# Reading a nanobody interface, mutation by mutation

The starting design was a 124-residue nanobody (VHH) modelled against a carbohydrate-binding protein from Bacteroidota.

Target sequence: MSGVQTENCSEGGLNVGWIDAGDWMAYNSINFPASGTYRIEYRVASISGATLSSDLNSGSIQLGQVTIPATGGWQNWTTVSQTVTINAGTYNFGIYAVTGGWNINWFKIYQ

Starting nanobody: QVQLVESGGGLVQPGGSLRLSCAASGFTVSDYAMAWFRQAPGKEREGVSWLLFGGYPPTYVDSVKDRFTISRHNANNTVYLQMNMLKPEDTAIYYCAAGSEGILRRSGRGYNYWGQGTQVTVSS

In silico complex, binder last:
Amino acid sequence: MSGVQTENCSEGGLNVGWIDAGDWMAYNSINFPASGTYRIEYRVASISGATLSSDLNSGSIQLGQVTIPATGGWQNWTTVSQTVTINAGTYNFGIYAVTGGWNINWFKIYQ
Amino acid sequence: QVQLVESGGGLVQPGGSLRLSCAASGFTVSDYAMAWFRQAPGKEREGVSWLLFGGYPPTYVDSVKDRFTISRHNANNTVYLQMNMLKPEDTAIYYCAAGSEGILRRSGRGYNYWGQGTQVTVSS
């Protein structure tokens, strides 16, 4: 089976491109060392705009939806974010494409 | 070892029904995204149905919507595909696939585990 579909990133590094509605990105063993408020940032691009949703433990804990604005180009990156309250623990973190038509370069989780 | 074993395929008349089973071993089906794919002779493999984890509803390719139902039965660690109102164009080898990490595309990219397939033939 082929690996992740990627494209060159204008800010450097690999990104995940050509995201279609219903695609889901899963990241195992993400540790949240303390209970509290976290900010999650997504570096994204979308010609027409899109919506993502994030979750923990394969959808069991919904973290909410985040709007991706129209950036006018597949490499016109912007950062969108959400603030969530998470109990300490280790989880699988998921990003679900509620709609398609976007690219993601990275995400970062801050406490 | 992770294994997926499909069964329940066969020859059926147009308008008939079949239930495909995907028995999993080496992991728990509730911890994995599960999907069915099919490949007709001379055609590219296509996604049929996707059952992401418990927080997302099942989805289907348009051509089988309202005819096929995917379900997960945790007690016997099996995923089913109930196929009703079968048409000749549903003739294909049907594959079960599972994934838990990375990018899971509806095309099947990212799904790490695949069964051997079971043949479904819809013919008068």

Residues are numbered sequentially along each chain, not by an antibody scheme. Every structure and outcome here came from computational prediction, not from a lab measurement.

The binder's CDR3 lay along a target strand, with G102 and L104 making backbone-to-backbone hydrogen bonds to target A26 and W24. Between them, I103 packed against target V16 and M25. Binder E101 hydrogen-bonded to target N28, R105 formed a salt bridge with target D23, and R106 rested on target G22. From CDR2, L52, F53 and Y56 covered a target patch comprising W24, D55, S58 and Y96.

All mutations were in the binder, and each trial was built on and compared with the best design so far, called the parent sequence.

## 1. Y56F

In CDR2, Y56 hydrogen-bonded to target D55 and packed against it and Y96. Once Y56F was in the sequence, predicted affinity was higher, and the mutation was kept.

F56 gave up the hydrogen bond but packed against target W24 and G59 as well as D55 and Y96. In this pose, broader ring packing was apparently worth more than the hydroxyl.

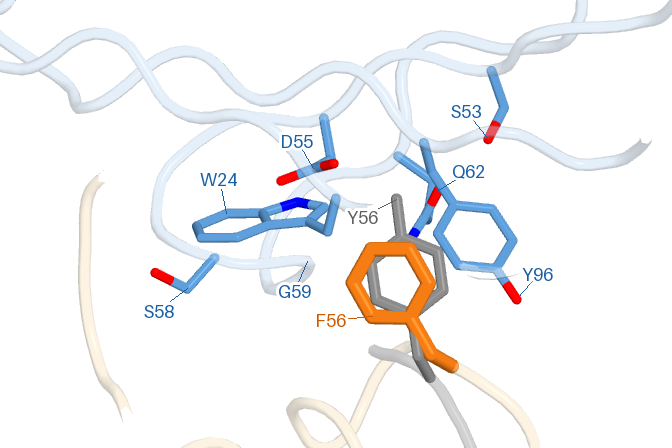
Y56F near target W24, D55, G59 and Y96, with the old side chain gray, the new one orange and target residues blue. The close-ups each come from a single predicted structure, whose polar contacts are dashed; the text counts only contacts that most of the models share.

## 2. E101L

Binder E101, in CDR3, had a hydrogen bond to target N28. In the computational screen, E101L was predicted to weaken binding sharply, so it was dropped.

No reliable pose emerged. Leucine cannot replace a carboxylate's hydrogen bond, which may have mattered in this arrangement of the loop.

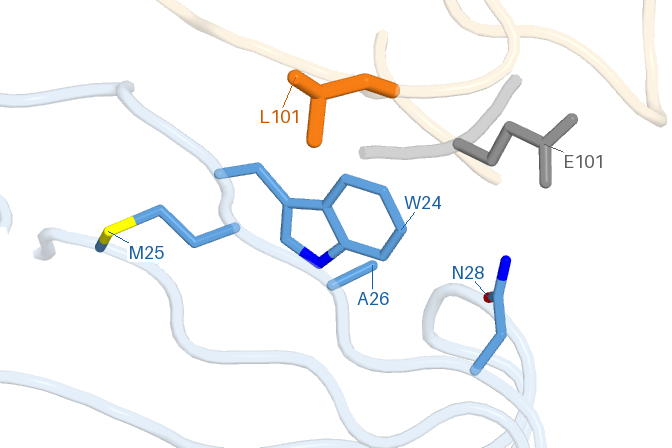
E101L laid onto the earlier design's pose, beside target W24, M25, A26 and N28.

## 3. G102N

Binder G102 paired its backbone with that of target A26. The predicted effect of G102N was stronger binding, and it joined the parent sequence.

N102 preserved the pairing while the binder shifted. Binder G54 gained a backbone hydrogen bond to target N28, and F56 picked up target A26 and N28. Meanwhile, L52 left target Y96, and F53 left target W24 and S58. The benefit probably came from this reseating, since the asparagine side chain made no clear contact itself.

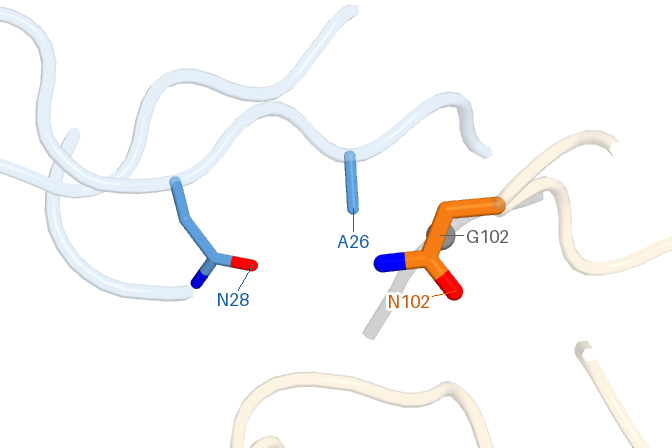
G102N beside target A26 and N28.

## 4. L104F

Binder L104 made a backbone-to-backbone hydrogen bond with target W24. The L104F variant was expected to bind far less tightly than the parent sequence and was discarded.

The complex could not be modelled with confidence. A rigid ring may be harder to fit than leucine where the two backbones must approach closely.

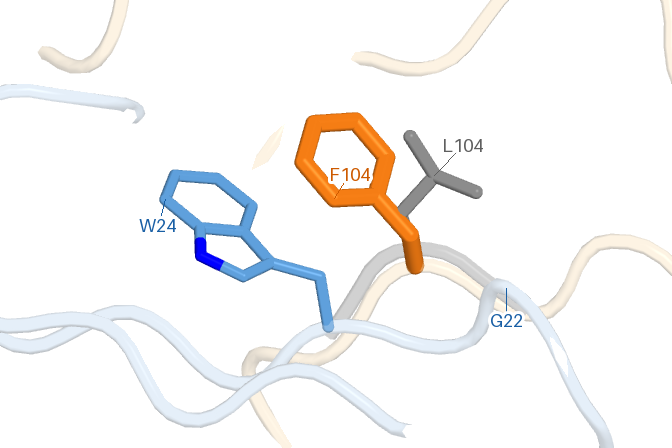
L104F beside target G22 and W24.

## 5. L104Y

Tyrosine next replaced the same leucine, the backbone partner of target W24. The complex bearing L104Y was predicted to be much looser than that of the parent sequence, so leucine stayed.

Again there was no dependable pose. Adding a hydroxyl evidently did not make an aromatic ring suit this position.

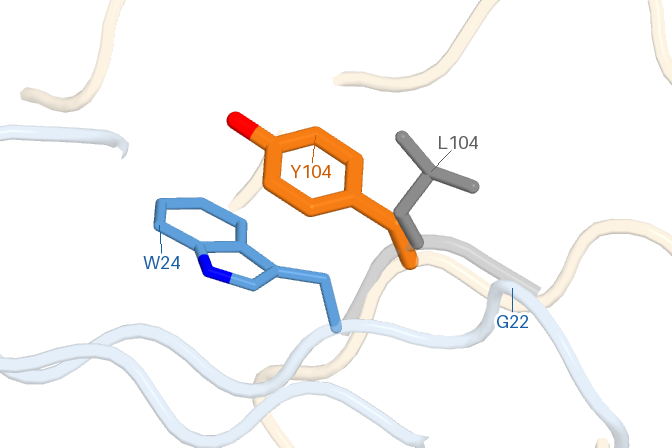
L104Y with target G22 and W24.

## 6. I103G

Binder I103 packed against target V16 and M25. In the predictions, the binder bearing I103G underperformed the parent sequence by a wide margin and was set aside.

G103 only grazed target W24, M25 and A26. The pose moved, and binder G54 and F56 lost the contacts gained in trial 3. Glycine removes hydrophobic packing and makes the backbone more flexible, and either could have loosened the strand pairing.

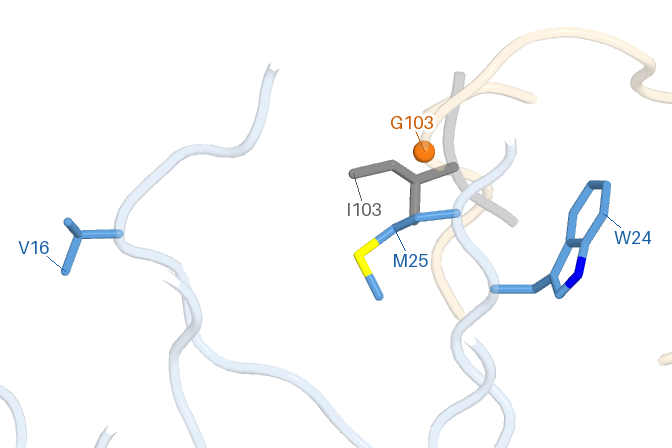
I103G near target V16, W24 and M25.

## 7. L104W

This mutation put tryptophan in place of the leucine paired with target W24. With L104W in the sequence, computed affinity was far lower, and the parent sequence stood.

No convincing placement was found. Every aromatic substitution here had fared badly, suggesting a preference for a smaller aliphatic side chain, though no specific clash was established.

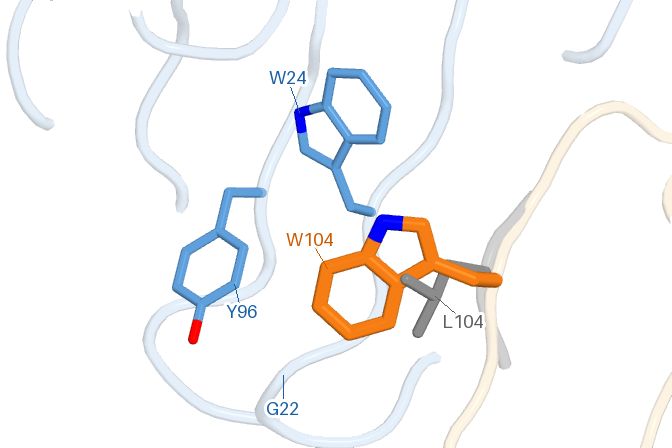
L104W near target G22, W24 and Y96.

## 8. G54D + I103N + L104Y

Binder G54 had a backbone hydrogen bond to target N28, I103 packed on target V16 and M25, and L104 paired with target W24. The screen predicted that G54D + I103N + L104Y would greatly weaken binding, and none was kept.

D54 had no lasting target contact, and N103 retained M25 but lost V16. Y104 kept the backbone bond and packed on W24, so a ring could be placed there in this background. L104Y had already fared badly alone, but each mutation's share of this loss was unclear.

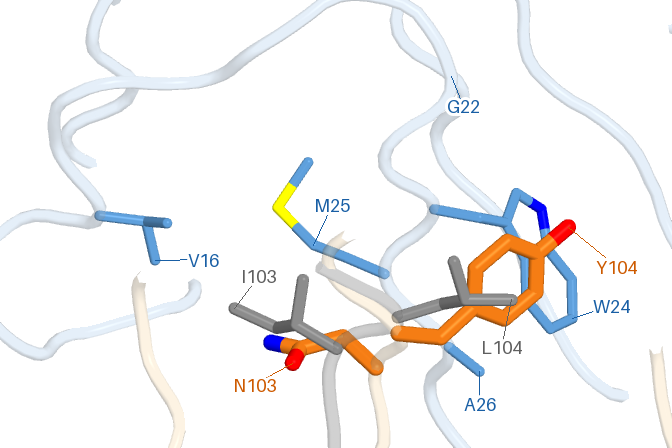
L104Y and I103N near target V16, G22, W24, M25 and A26.

## 9. N102L

Binder N102 held the backbone pairing with target A26. The predicted effect of N102L was much weaker binding, so asparagine remained.

The variant yielded no trustworthy pose. Leucine is close to asparagine in size, which suggested that polarity or shape mattered here, beyond simply having a side chain.

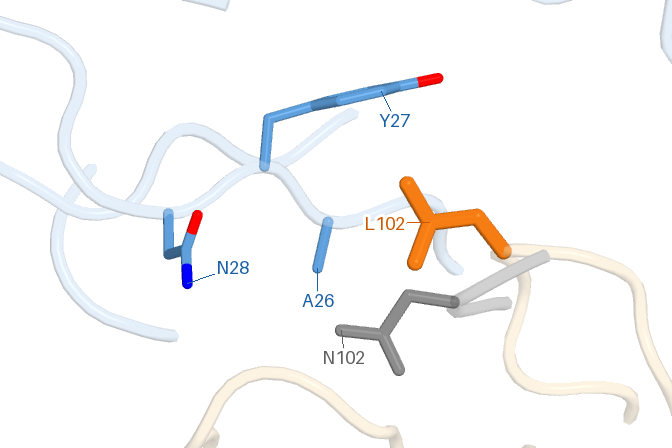
N102L beside target A26, Y27 and N28.

## 10. F56Y + E101L + G108A

Binder F56 packed against target W24, A26, N28 and N92. E101 by now only brushed target L14, N15 and V16, and G108 had no stable contact. The F56Y + E101L + G108A variant was expected to bind more tightly than the parent sequence, and it became the new parent.

Y56 kept the packing and added a hydrogen bond to target N28. L101 packed on target Q5, and the backbones of both L101 and S100 hydrogen-bonded to it. A108 made no steady contact. Elsewhere, binder N102 gained packing on target A26, while S107 lost a hydrogen bond to target D20.

No single mutation could be credited. Still, Y56 and L101 had each been disfavored earlier. The shift in trial 3 plausibly changed their value, since Y56 now faced a different partner and E101 had already left target N28.

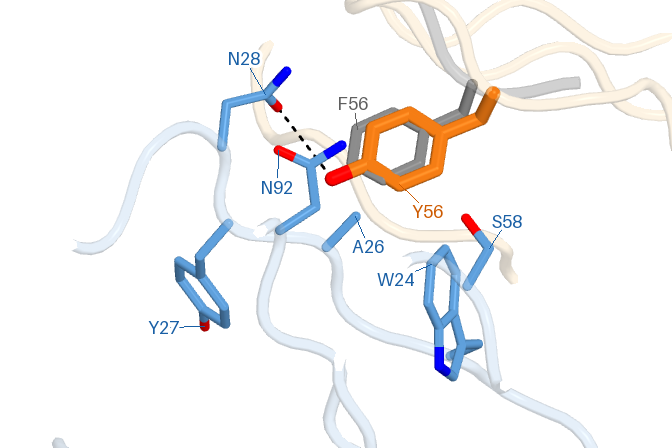
F56Y among target W24, A26, Y27, N28, S58 and N92.

## 11. Y111F

Binder Y111, late in CDR3, paired its backbone with target G3. The modelled complex bearing Y111F was likely far looser than that of the parent sequence, and the mutation was rejected.

F111 no longer held the target. The backbone hydrogen bonds from binder G54 to target N28 and from S100 and L101 to target Q5 also vanished. The contacts did not explain why removing a hydroxyl should undo backbone bonds.

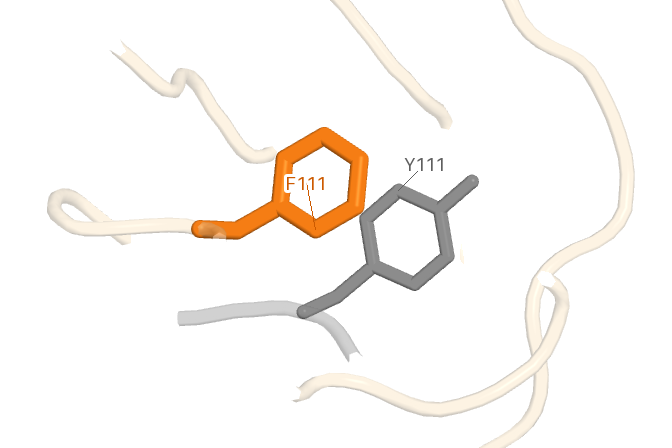
Y111F, with no target residue close enough to be drawn.

## 12. G110N

Binder G110 made only glancing contact with target V4 and Q5. The binder bearing G110N fell well short of the parent sequence in predicted binding and was not kept.

N110 just skimmed target W18. Binder R106 gained a hydrogen bond to the target G22 backbone, but G54, S100 and L101 lost their bonds to target N28 and Q5. Glycine may have allowed a loop conformation that asparagine disfavored.

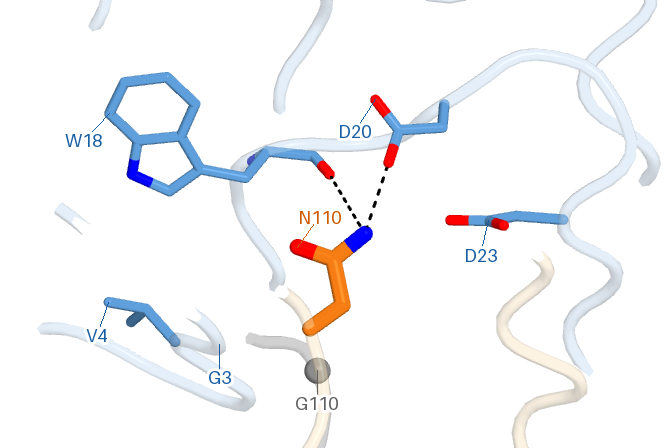
G110N near target G3, V4, W18, D20 and D23.

## 13. I103E

Binder I103 still sat against target V16 and M25. Once I103E was introduced, modelled affinity was lower, so isoleucine was retained.

E103 reached M25 but not V16, and binder S100 and L101 lost their bonds to target Q5. Glutamate's methylenes may have supplied some of the packing that glycine lacked, but a charged tip is a poor match for a hydrophobic patch.

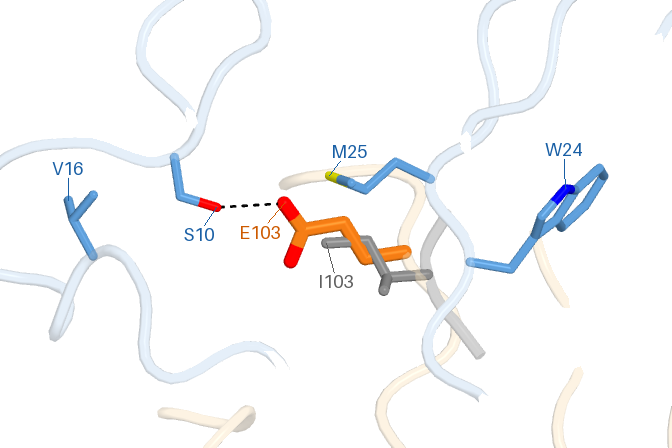
I103E near target S10, V16, W24 and M25.

## 14. L101P

Binder L101 packed on target Q5 and hydrogen-bonded to it through its backbone. L101P was predicted to weaken binding severely and was dropped.

P101 came away from the target and the pose shifted. Binder F53 moved onto target A26 and N28, while L52 left target W24 and both G54 and Y56 lost their bonds to N28. Proline lacks an amide hydrogen and restricts the backbone, either of which could have disrupted the hold on Q5.

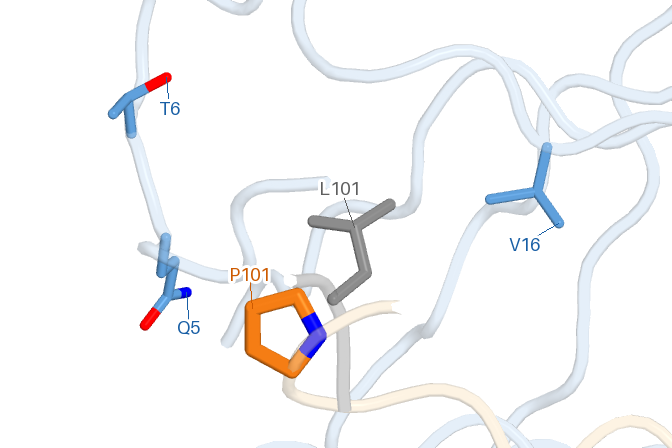
L101P near target Q5, T6 and V16.

## 15. Y56M + G99Q + Y111H

Binder Y56 packed on target W24, A26, N28 and N92 and hydrogen-bonded to N28. G99 lightly touched target Q5, and Y111 paired with target G3. The computed effect of Y56M + G99Q + Y111H was weaker binding, so the parent sequence was unchanged.

M56 kept its other partners but lost N28, and neither Q99 nor H111 made a lasting contact. Binder S107 regained target D20, but the G54, S100 and L101 backbone bonds disappeared. That resembled Y111F, although the mutations' effects could not be separated.

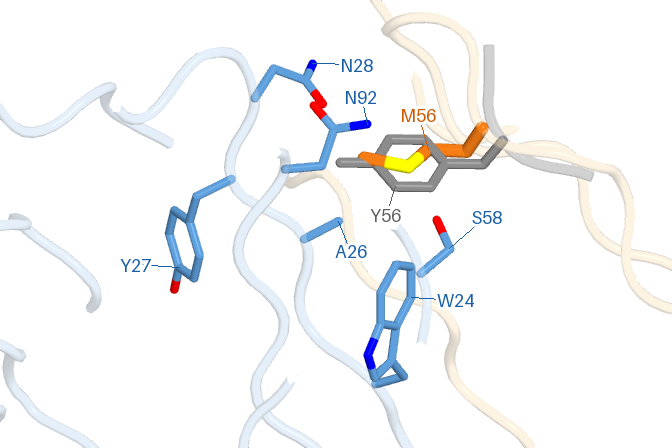
Y56M among target W24, A26, Y27, N28, S58 and N92.

## 16. N102H

Binder N102 both paired with and packed on target A26. The N102H variant was expected to bind much less tightly than the parent sequence and was not adopted.

H102 kept the pairing, added a hydrogen bond to the A26 backbone and packed on target Y27. However, the binder shifted, with F53 settling on target A26, Y27 and N28 while G54 and Y56 lost N28. The larger ring seemingly gained local contacts at the expense of CDR2's seating.

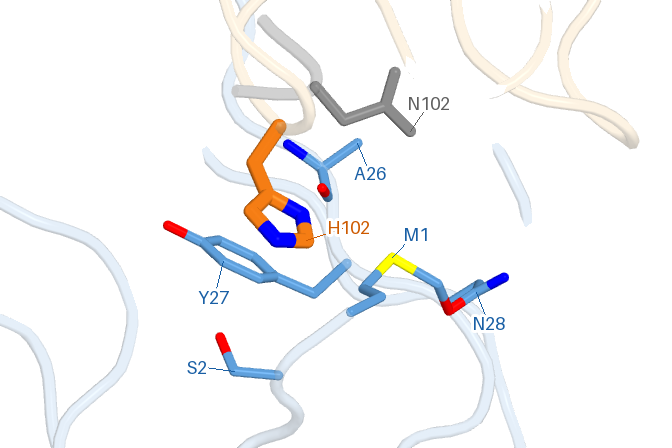
N102H near target M1, S2, A26, Y27 and N28.

## What this target wants from a binder

The best design came from trial 10 and differed from the start by E101L + G102N + G108A, with position 56 back to tyrosine. Its interface was modelled confidently, and its predicted binding was far better than the starting design's.

Final nanobody: QVQLVESGGGLVQPGGSLRLSCAASGFTVSDYAMAWFRQAPGKEREGVSWLLFGGYPPTYVDSVKDRFTISRHNANNTVYLQMNMLKPEDTAIYYCAAGSLNILRRSARGYNYWGQGTQVTVSS

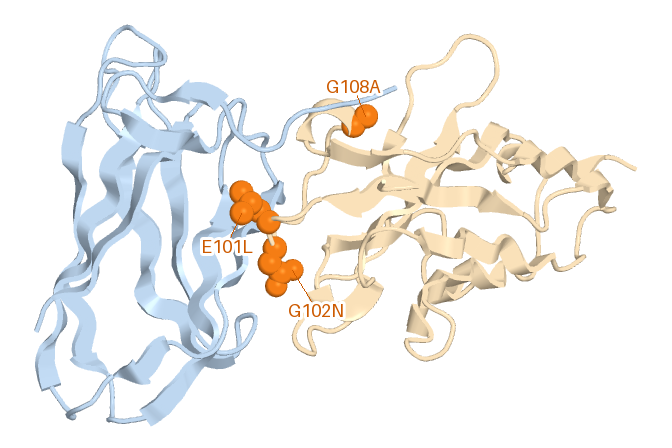
The whole final complex, with the target pale blue, the binder pale orange and side chains that differ from the start as orange spheres.

The predictions favored a CDR3 paired backbone to backbone with target W24 and A26. Along that stretch, the binder did best with a compact polar asparagine at 102, a hydrophobic isoleucine at 103 covering target V16 and M25, and leucine at 104. In the final pose, CDR2 preferred an aromatic at 56 that could hydrogen-bond to target N28, alongside the backbone of G54.

The favored design also held the target's N-terminal segment, with binder S100 and L101 on Q5, R109 on V4, Y111 on G3 and framework W114 on M1. Binder R105 and R109 formed salt bridges with target D23 and D20, suggesting a need for positive charge there, though neither arginine was mutated.

The predictions argued against proline at binder position 101, leucine or histidine at 102, glycine or polar residues at 103, and aromatics at 104. They also favored leaving G110 and Y111 alone. Above all, they favored mutations that let the contacts with target Q5 and N28 coexist with the central strand pairing.